# Designing an antibody Fv against an ABM domain-containing protein

The target is an ABM domain-containing protein from an unclassified Pseudogymnoascus: MAVDVIATIYAAPGKVDRVAELLGNHANWVQTNEPRTLRYELKRQVDSKTKVEELVMIETYADMEAIKEHGGTKEFRALGKILKEEGLVTAPTQIRFVKHVAGFSRL

Starting Fv, with heavy (HC) and light (LC) chains each numbered sequentially: VH: EVKLEESGGGLVQPGGSMKLSCAASGFTFSKFSSDWVRQSPEKGLEWVAEIENKLHNYATNYAESVKGRFTISRDDSRSVVYLQMNNLKPEDTGIYYCTGFYPSYWGQGTTLTVSS VL: DIVLTQSPASLAVSLGQRATISCRASESVSAGGRLYLNWFQQKAGQPPKFLIYAAFLLDSGVPARFSGSGSGTDFSLIIHPVEEDDTAVYFCQQGADDKITFGGGTKLEIK

Predicted complex (target, then binder):
């Protein structure tokens, strides 16, 4: 069964572009190396008054093996370490495991 | 199906040596680090060693209790990880597991007994 | 190293009742993008079996009577209703640093 994740990343003040660069580079690595990660899209909140420092990752894994494979890569763990050690985030990433209820994608 | 099969355990005297092997299948072994974890009644589950993939130059990391005595290595062409254990002590007695996906998957284990 | 402290060390629960197993980390196990706290089940004579990924997500084939909760440093595994097949030792595990660490285990018995 597919595993869907919605993650909110809380960039530190002035660090959102650096965080987006790191996450975007990682998304390119995932696209090349993890064919069972079906969706890995980085988005940024457009509400200019309240949420400029938040990024959202929308992820879909083919099954539990795929998400465990993704989480087990050194590249993913190194990304998390960089975010922490360089002070690029103010809070732990909020992660929600979600499932389909209704709706569609034209993709 | 992901599969990890350990072998090479047995009885050995203190000060002796033993080499463990773990054969992996059902996943792209070369993309992941591999670990050894041991289990004993006295210490429970204890991480022993890690070897990283080729992209990370096969870098190794060891628990302090085994540094200088144990050597982890891997052969990506055969999808095998090894643990060379020298100068064995009674405290090294336990079931040794090979793990993958940090550590999402476990083999059945191979038992090492270090006893006079 | 991050130390994981489980409580209780053992627990006896009647069939159909609720079992709650605690795991406390000495420091946060959230690094960057993901919680690295997992739960494992180990039945006598078997290797550990993966149970819960990232504190909350049940592994494939794990019954819905298992659930995980917690945040930061305090985590719980909940089994409700408890069934006879749940007799096992349960471990929490983290890998947020360069080392994998485990809790000391909690033995669940069905009385």
């Amino acid at each position: 069964m597919a595993v869907d994740v919605i993650a909110t990343i809380y960039a530190a003040p002035g660090k959102v572009d650096r965080v987006a660069e790191l996450l975007g580079n990682h998304a390119n690595w995932v696209q090349t190396n993890e064919p069972r990660t079906l969706r890995y899209e980085l988005k940024r909140q457009v509400d200019s008054k309240t949420k400029v420092e938040e990024l959202v990752m929308i992820e879909t894994y083919a099954d539990m093996e795929a998400i465990k494979e993704h989480g087990g890569t050194k590249e993913f763990r190194a990304l998390g370490k960089i975010l922490k050690e360089e002070g690029l985030v103010t809070a732990p990433t909020q992660i929600r495991f979600v499932k389909h209820v209704a709706g569609f994608s034209r993709l | 199906e992901v599969k990890l099969e350990e072998s090479g355990g047995g009885l050995v005297q203190p000060g002796g040596s033993m080499k463990l092997s773990c054969a992996a299948s059902g996943f792209t072994f070369s993309k992941f680090s591999s670990d050894w974890v041991r289990q004993s009644p006295e210490k429970g589950l204890e991480w022993v060693a890690e070897i990283e993939n080729k992209l990370h130059n096969y870098a190794t990391n060891y628990a302090e209790s085994v540094k200088g005595r144990f050597t982890i290595s891997r052969d990506d062409s055969r999808s095998v990880v090894y643990l060379q254990m020298n100068n064995l002590k009674p405290e090294d007695t336990g079931i040794y597991y090979c793990t993958g996906f940090y550590p999402s998957y476990w083999g059945q284990g191979t038992t090492l007994t270090v006893s006079s | 190293d991050i130390v994981l402290t489980q409580s209780p060390a053992s627990l006896a629960v009647s069939l159909g009742q609720r079992a709650t197993i605690s795991c406390r980390a000495s420091e946060s196990v959230s690094a960057g993008g993901r919680l690295y706290l997992n739960w494992f089940q180990q039945k006598a004579g078997q290797p550990p079996k993966f149970l819960i990924y990232a504190a909350f997500l049940l592994d494939s084939g794990v019954p819905a009577r298992f659930s995980g909760s917690g945040s930061g440093t305090d985590f719980s595994l909940i089994i409700h209703p408890v069934e006879e097949d749940d007799t096992a030792v349960y471990f929490c595990q983290q890998g947020a640093d360069d080392k994998i660490t485990f809790g000391g285990g909690t033995k669940l018995e069905i009385k």

All structures and effects described here are computed predictions rather than measurements, so real binding may differ.

## Around the target helices

What does HC L55K + LC Y53L + LC L57E + LC D59S do? HC Leu55 grazes target Glu75, LC Tyr53 and Leu57 together cover target Met64, Ile67, Lys68 and Phe97, and LC Asp59 forms a salt bridge with that lysine. The variant is predicted to bind much more weakly than the start. No reliable pose emerges, but putting a charge against a hydrophobic patch may contribute.

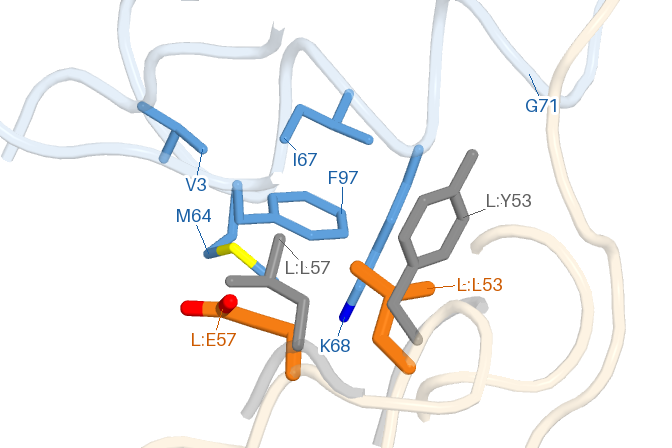
LC Y53L + LC L57E near target Met64, Lys68 and Phe97, with old side chains gray, new ones orange and target residues blue. Here and below, any dashes link polar atoms that lie close in one sampled model; a bond that most other predictions lack is treated as absent in the text.

How does HC L55G + HC Y105F + LC A31K fare? HC Tyr105 hydrogen-bonds to target Glu65, while HC Leu55 and LC Ala31 skim target Glu75 and Gly80. This design is predicted to bind far more weakly. Its placement is uncertain, so losing the tyrosine hydroxyl is only one possible cause.

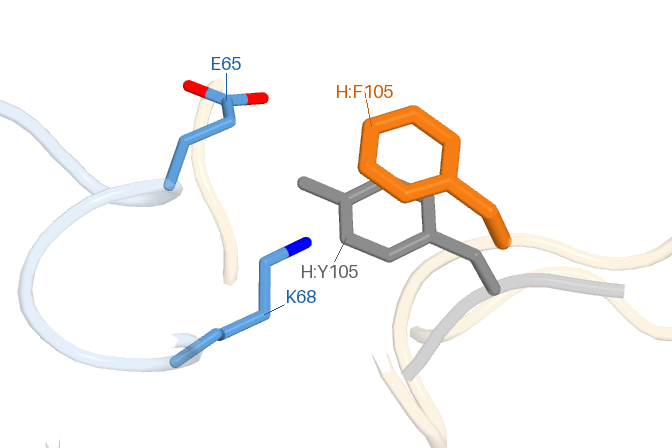
HC Y105F overlaid on the earlier pose, beside target Glu65 and Lys68.

What follows from HC H56N + LC Y36R + LC G95T? HC His56 contacts target Lys74 and Glu75, and LC Tyr36 lies against target Arg77, which LC Gly95 just reaches. Much weaker binding is predicted, with no dependable pose. An arginine at LC 36 could plausibly repel target Arg77.

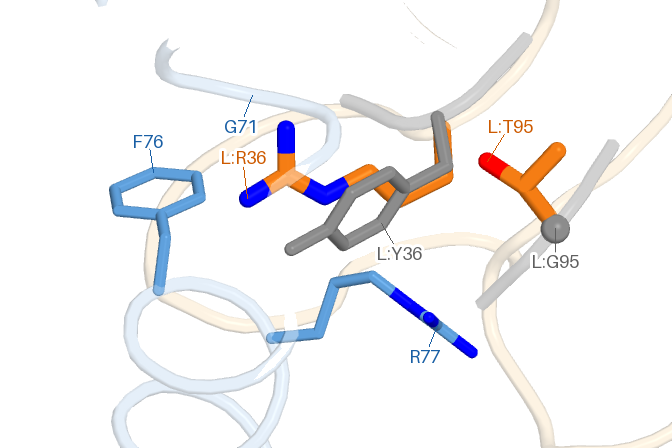
LC Y36R + LC G95T overlaid on the earlier pose, near target Gly71, Phe76 and Arg77.

What about HC H56N + LC A31L + LC G32L + LC R34Y? HC His56 hydrogen-bonds to target Glu75, and LC Ala31 and Gly32 hardly reach target Gly80. LC Arg34 pairs with target Glu59 and rests on Phe76 and Ile95. The variant is predicted to bind more tightly and becomes the best design so far.

HC Asn56 keeps the hydrogen bond. LC Leu31 lies along target Arg77, Gly80 and Lys81, LC Leu32 covers target Phe76, Leu79, Gly80 and Leu83, and LC Tyr34 meets target Gly71 and Phe76. Glycines leave room on a helix face, and filling it with hydrophobic side chains probably helps.

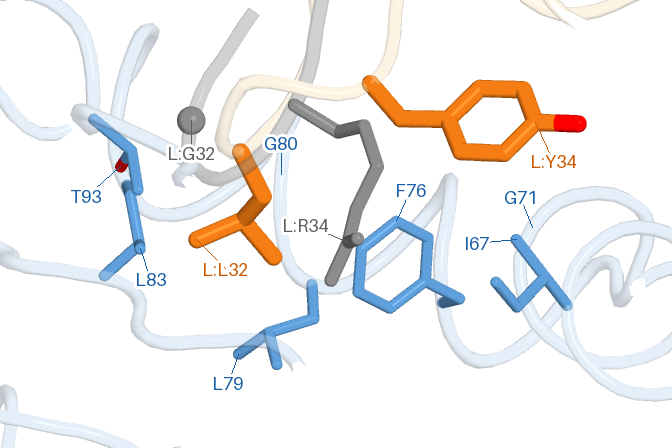
LC R34Y + LC G32L beside target Gly71, Phe76, Leu79, Gly80 and Leu83.

## CDR-L1 and the surrounding loops

How does this design respond to HC Y102L + LC G33Q + LC D59Q + LC A96Q? HC Tyr102 covers target Glu69, Gly72 and Thr73, and LC Asp59 pairs with target Lys68. LC Gly33 brushes target Thr93 and Ile95, as LC Ala96 does target Lys81. The result is predicted to bind much more weakly. Without a trustworthy pose, lost packing and crowding remain guesses.

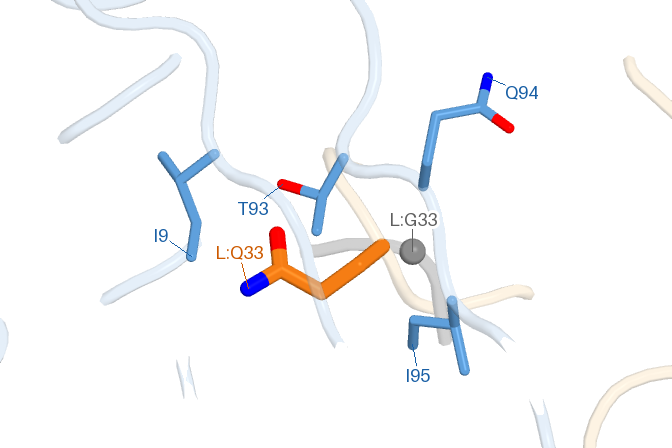
LC G33Q overlaid on the earlier pose, near target Ile9, Thr93 and Ile95.

What happens with LC Y34G + LC Y53D + LC F56V? LC Tyr34 touches target Gly71 and Phe76, LC Tyr53 rests on target Met64 and Lys68 and hydrogen-bonds to the former's backbone, and LC Phe56 meets target Phe97. Predicted binding is far weaker. No pose is reliable, but removing three aromatic rings probably sacrifices buried surface.

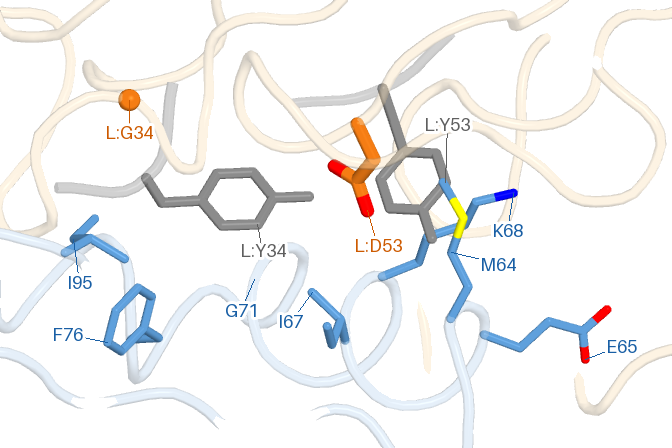
LC Y34G + LC Y53D with target Met64, Lys68, Gly71 and Phe76.

What comes of HC S33K + LC V29L + LC G95T? HC Ser33 and LC Val29 make no lasting target contact, while the LC Gly95 backbone hydrogen-bonds to target Arg77. This combination is predicted to bind more tightly and is carried forward. LC Thr95 only grazes target Arg77, the other two still make no steady contact, and LC Asp98 switches its salt bridge from target Lys81 to Arg77. Direct contacts do not explain the gain, which may involve loop shape.

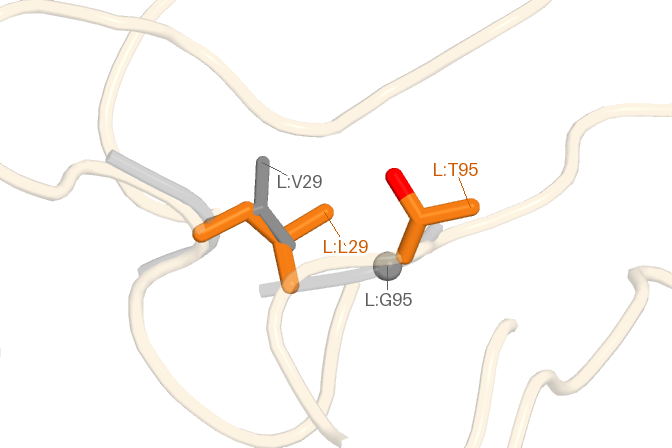
LC G95T + LC V29L, with no target residue near enough to draw.

Where does HC Y102M + LC L32S + LC G33L lead? HC Tyr102 contacts target Lys68 and Gly72, LC Leu32 fills the patch around target Leu79, and LC Gly33 skims target Thr93 and Ile95. The variant is predicted to bind much more weakly. LC Leu33 takes over the patch, but LC Leu31 loses its hold on the helix, suggesting that the leucine's place in the loop matters. HC Met102 retains only target Lys68.

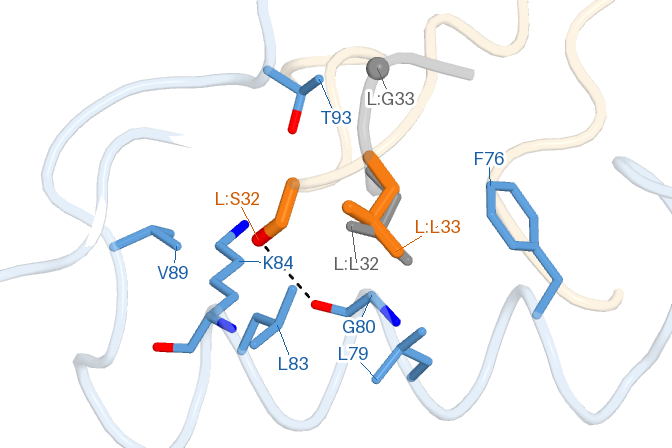
LC L32S + LC G33L near target Phe76, Leu79, Leu83 and Thr93.

What is the effect of HC N56S + LC Y34I + LC Y36I + LC F56M? HC Asn56 lightly touches target Lys74 and Glu75, and LC Phe56 meets target Phe97. Both LC tyrosines rest on target Gly71, with LC Tyr36 also bonding to its backbone and contacting target Arg77. Binding is predicted to be far weaker. The pose shifts, LC Ile34 meets target Ile95, and LC Ile36 loses steady contact. Branched side chains may be poor substitutes for flat rings here.

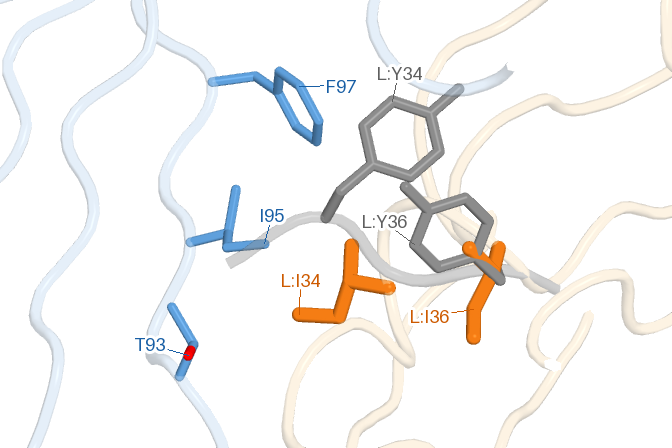
LC Y34I + LC Y36I near target Thr93, Ile95 and Phe97, with the old binder overlaid on the new pose.

## The interface edges and the Phe97 patch

What does HC L55P + HC P103F + LC S30D bring? HC Leu55 leans on target Trp29, HC Pro103 has no stable contact, and LC Ser30 just reaches target Lys84. Predicted to bind more tightly, this becomes the best design so far. LC Asp30 makes a backbone hydrogen bond to target Lys84, and HC Phe101 gains contact with target Lys68. HC Pro55 hardly touches the target and HC Phe103 does not steadily, so any benefit from them is probably indirect.

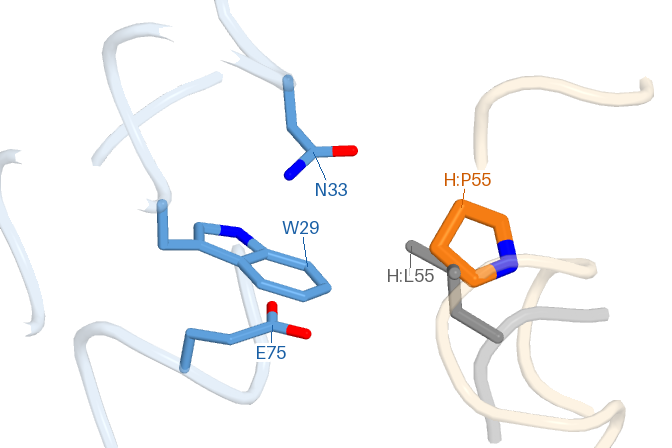
HC L55P beside target Trp29, Asn33 and Glu75.

How does LC S28D + LC G33A + LC L57N + LC D97T compare? LC Ser28 and Gly33 make only glancing contacts. LC Leu57 covers target Met64 and Phe97, while LC Asp97 bonds to target Arg77 through its backbone and pairs with Lys81. The design is predicted to bind much more weakly. LC Ala33 gains packing against target Thr93 and Ile95, but LC Asn57 barely engages and LC Thr97 lets go. The lost hydrophobic cover and salt bridge probably dominate.

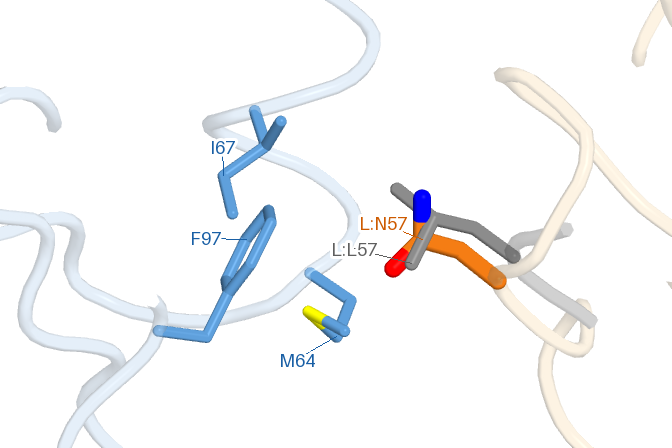
LC L57N with target Met64, Ile67 and Phe97.

What if the changes are LC Y34E + LC Y36L + LC F56I + LC D59L? The tyrosines span target Gly71, Phe76 and Arg77, LC Phe56 contacts target Phe97, and LC Asp59 pairs with target Lys68. The prediction is for much weaker binding. LC Glu34 and Ile56 still reach target Phe76 and Phe97, respectively, but both leucines make little contact. Neither side chain can supply its predecessor's polar bond, a likely cost.

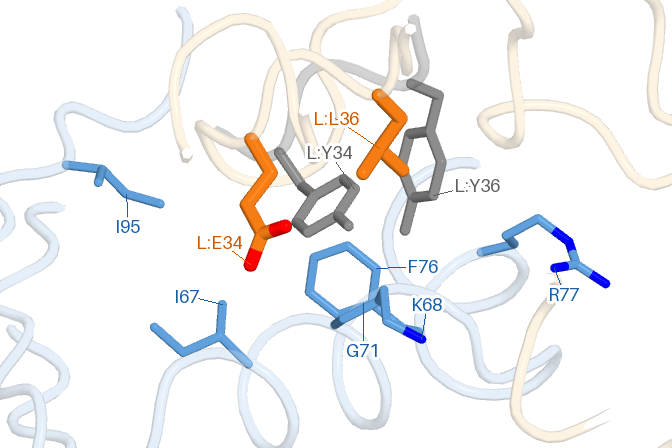
LC Y34E + LC Y36L near target Gly71, Phe76 and Arg77.

## The CDR3 loops and their neighbors

How does HC S104Q + LC Y53R + LC A96D + LC D98Q turn out? HC Ser104 hydrogen-bonds to target Lys68 and LC Tyr53 to the target Met64 backbone, while LC Ala96 and Asp98 engage target Arg77 and Lys81. This variant is predicted to bind far more weakly. HC Gln104 keeps its bond and LC Asp96 pairs with target Lys81, but the salt bridges at LC 97 and 98 disappear. LC Arg53 loses the backbone bond and puts positive charge beside target Lys68, which may also hurt.

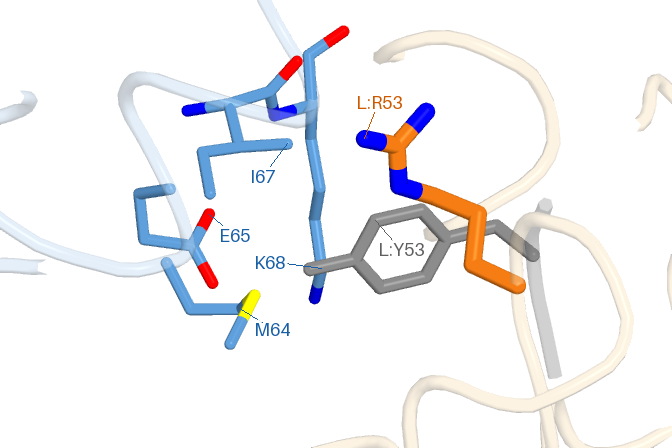
LC Y53R beside target Met64, Glu65 and Lys68.

What results from HC Y102K + HC S104G + LC G33D? HC Tyr102 covers target Glu69 and Gly72, HC Ser104 bonds to target Lys68, and LC Gly33 skims target Thr93 and Ile95. Predicted binding weakens sharply. HC Lys102 trades packing for a bond to the target Lys68 backbone, and HC Gly104 loses contact. LC Asp33 hydrogen-bonds to target Tyr40 and His70 but approaches Glu59, where repulsion may offset those bonds.

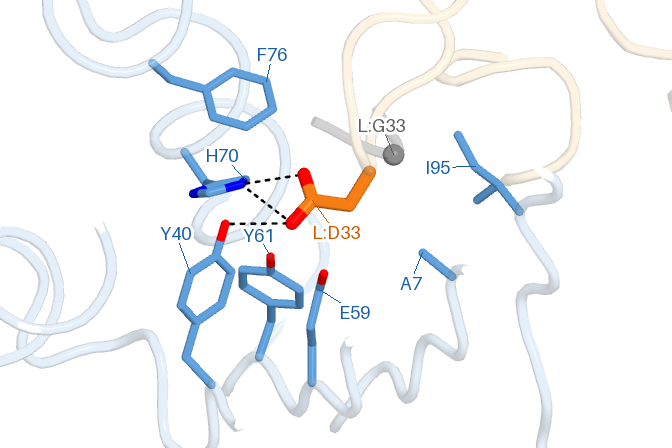
LC G33D near target Tyr40, Glu59 and His70, with the old binder overlaid on the new pose.

And HC P55N + LC L31K + LC F56A + LC D98F? HC Pro55 grazes target Trp29 and Asn33, LC Leu31 and Asp98 both engage target Arg77 and Lys81, and LC Phe56 meets target Phe97. The design is predicted to bind more weakly. HC Asn55 gains a hydrogen bond to target Asn33, apparently too little to compensate: LC Lys31 keeps only target Arg77, and LC Ala56 and Phe98 disengage.

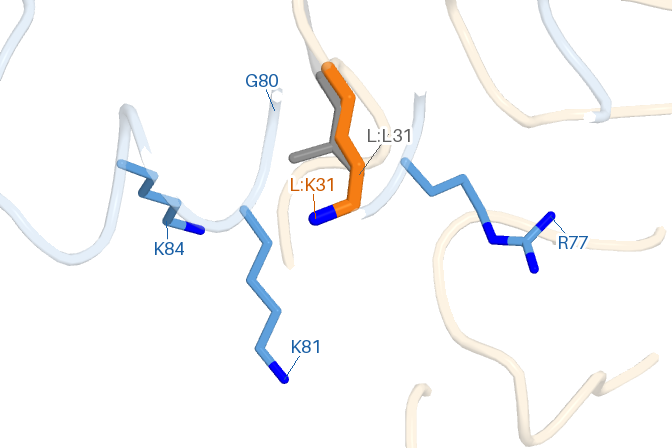
LC L31K with target Arg77, Gly80, Lys81 and Lys84.

What does LC L32D + LC G33T + LC A96Q do? LC Leu32 covers the patch around target Leu79, LC Gly33 brushes target Thr93 and Ile95, and the LC Ala96 backbone bonds to target Arg77 and Lys81. The variant is predicted to bind much more weakly. In a shifted pose, LC Thr33 reaches target Phe76, LC Gln96 loses the backbone bonds, and LC Asp32 scarcely makes contact, probably because burying a charge there is costly.

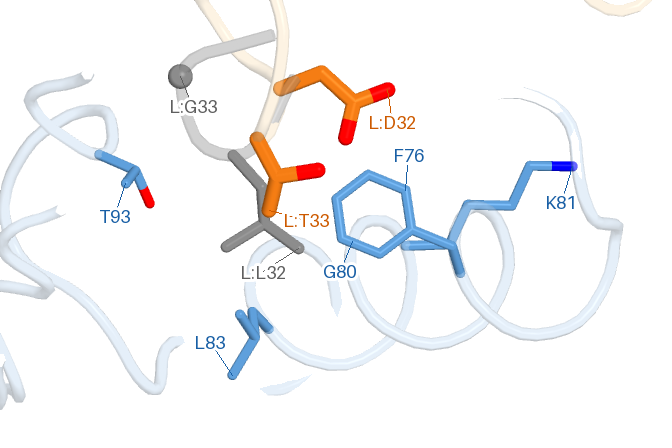
LC L32D + LC G33T near target Phe76, Gly80 and Leu83, with the old binder overlaid on the new pose.

How does HC P55S + HC Y102F + LC S28D + LC D59N fare? HC Pro55 and LC Ser28 touch the target lightly, HC Tyr102 covers target Glu69 and Gly72, and LC Asp59 pairs with target Lys68 close to Glu65. This design is predicted to bind about as tightly, and its changes are not kept. HC Phe102 preserves the packing, LC Asn59 hydrogen-bonds to target Lys68, and LC Asp28 pairs with target Lys84. The tyrosine hydroxyl and the charge at LC 59 may be dispensable, though gains and losses could cancel.

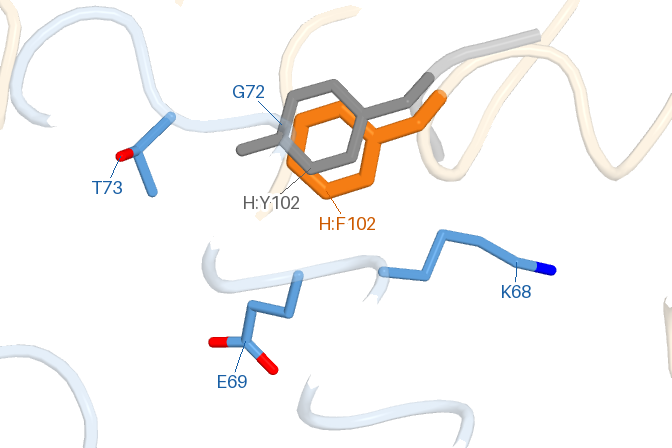
HC Y102F beside target Lys68, Glu69, Gly72 and Thr73.

## The whole interface

The best design overall combines HC S33K + L55P + H56N + P103F with LC V29L + S30D + A31L + G32L + R34Y + G95T. It is predicted to bind much more tightly than the start, with a confidently modelled interface.

Its sequence is: VH: EVKLEESGGGLVQPGGSMKLSCAASGFTFSKFKSDWVRQSPEKGLEWVAEIENKPNNYATNYAESVKGRFTISRDDSRSVVYLQMNNLKPEDTGIYYCTGFYFSYWGQGTTLTVSS VL: DIVLTQSPASLAVSLGQRATISCRASESLDLLGYLYLNWFQQKAGQPPKFLIYAAFLLDSGVPARFSGSGSGTDFSLIIHPVEEDDTAVYFCQQTADDKITFGGGTKLEIK

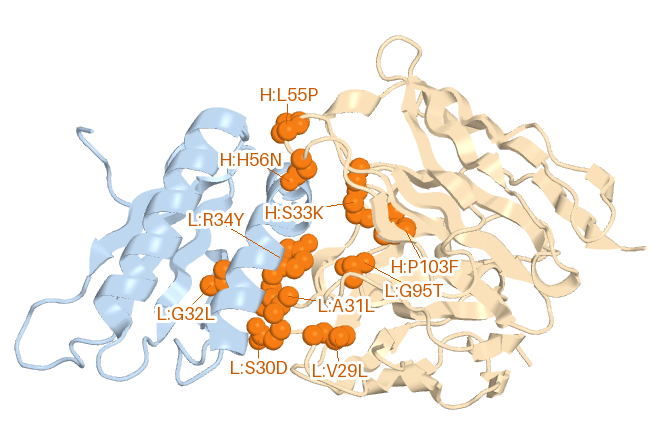
The final complex, with the target pale blue, the binder pale orange and side chains that differ from the start as orange spheres.

Because changes always came in groups, preferences at single positions are inferences. The predictions favor leucines at LC 31 and 32 against the helix around target Gly80, and tyrosines at LC 34 and 36 over target Gly71. They also favor LC Tyr53, Phe56 and Leu57 across target Met64 and Phe97, and an aromatic ring at HC 102 over target Glu69 and Gly72.

Around this packing, they favor acidic residues at LC 97 and 98 for target Arg77 and Lys81, and aspartate or asparagine at LC 59 for target Lys68. They argue against replacing LC Gly33, since every variant that did so is predicted to bind far more weakly. They also disfavor removing the contacting aromatic rings, putting polar side chains at LC 32 or 57, and adding positive charge at LC 31, 36 or 53 beside the target's own basic residues.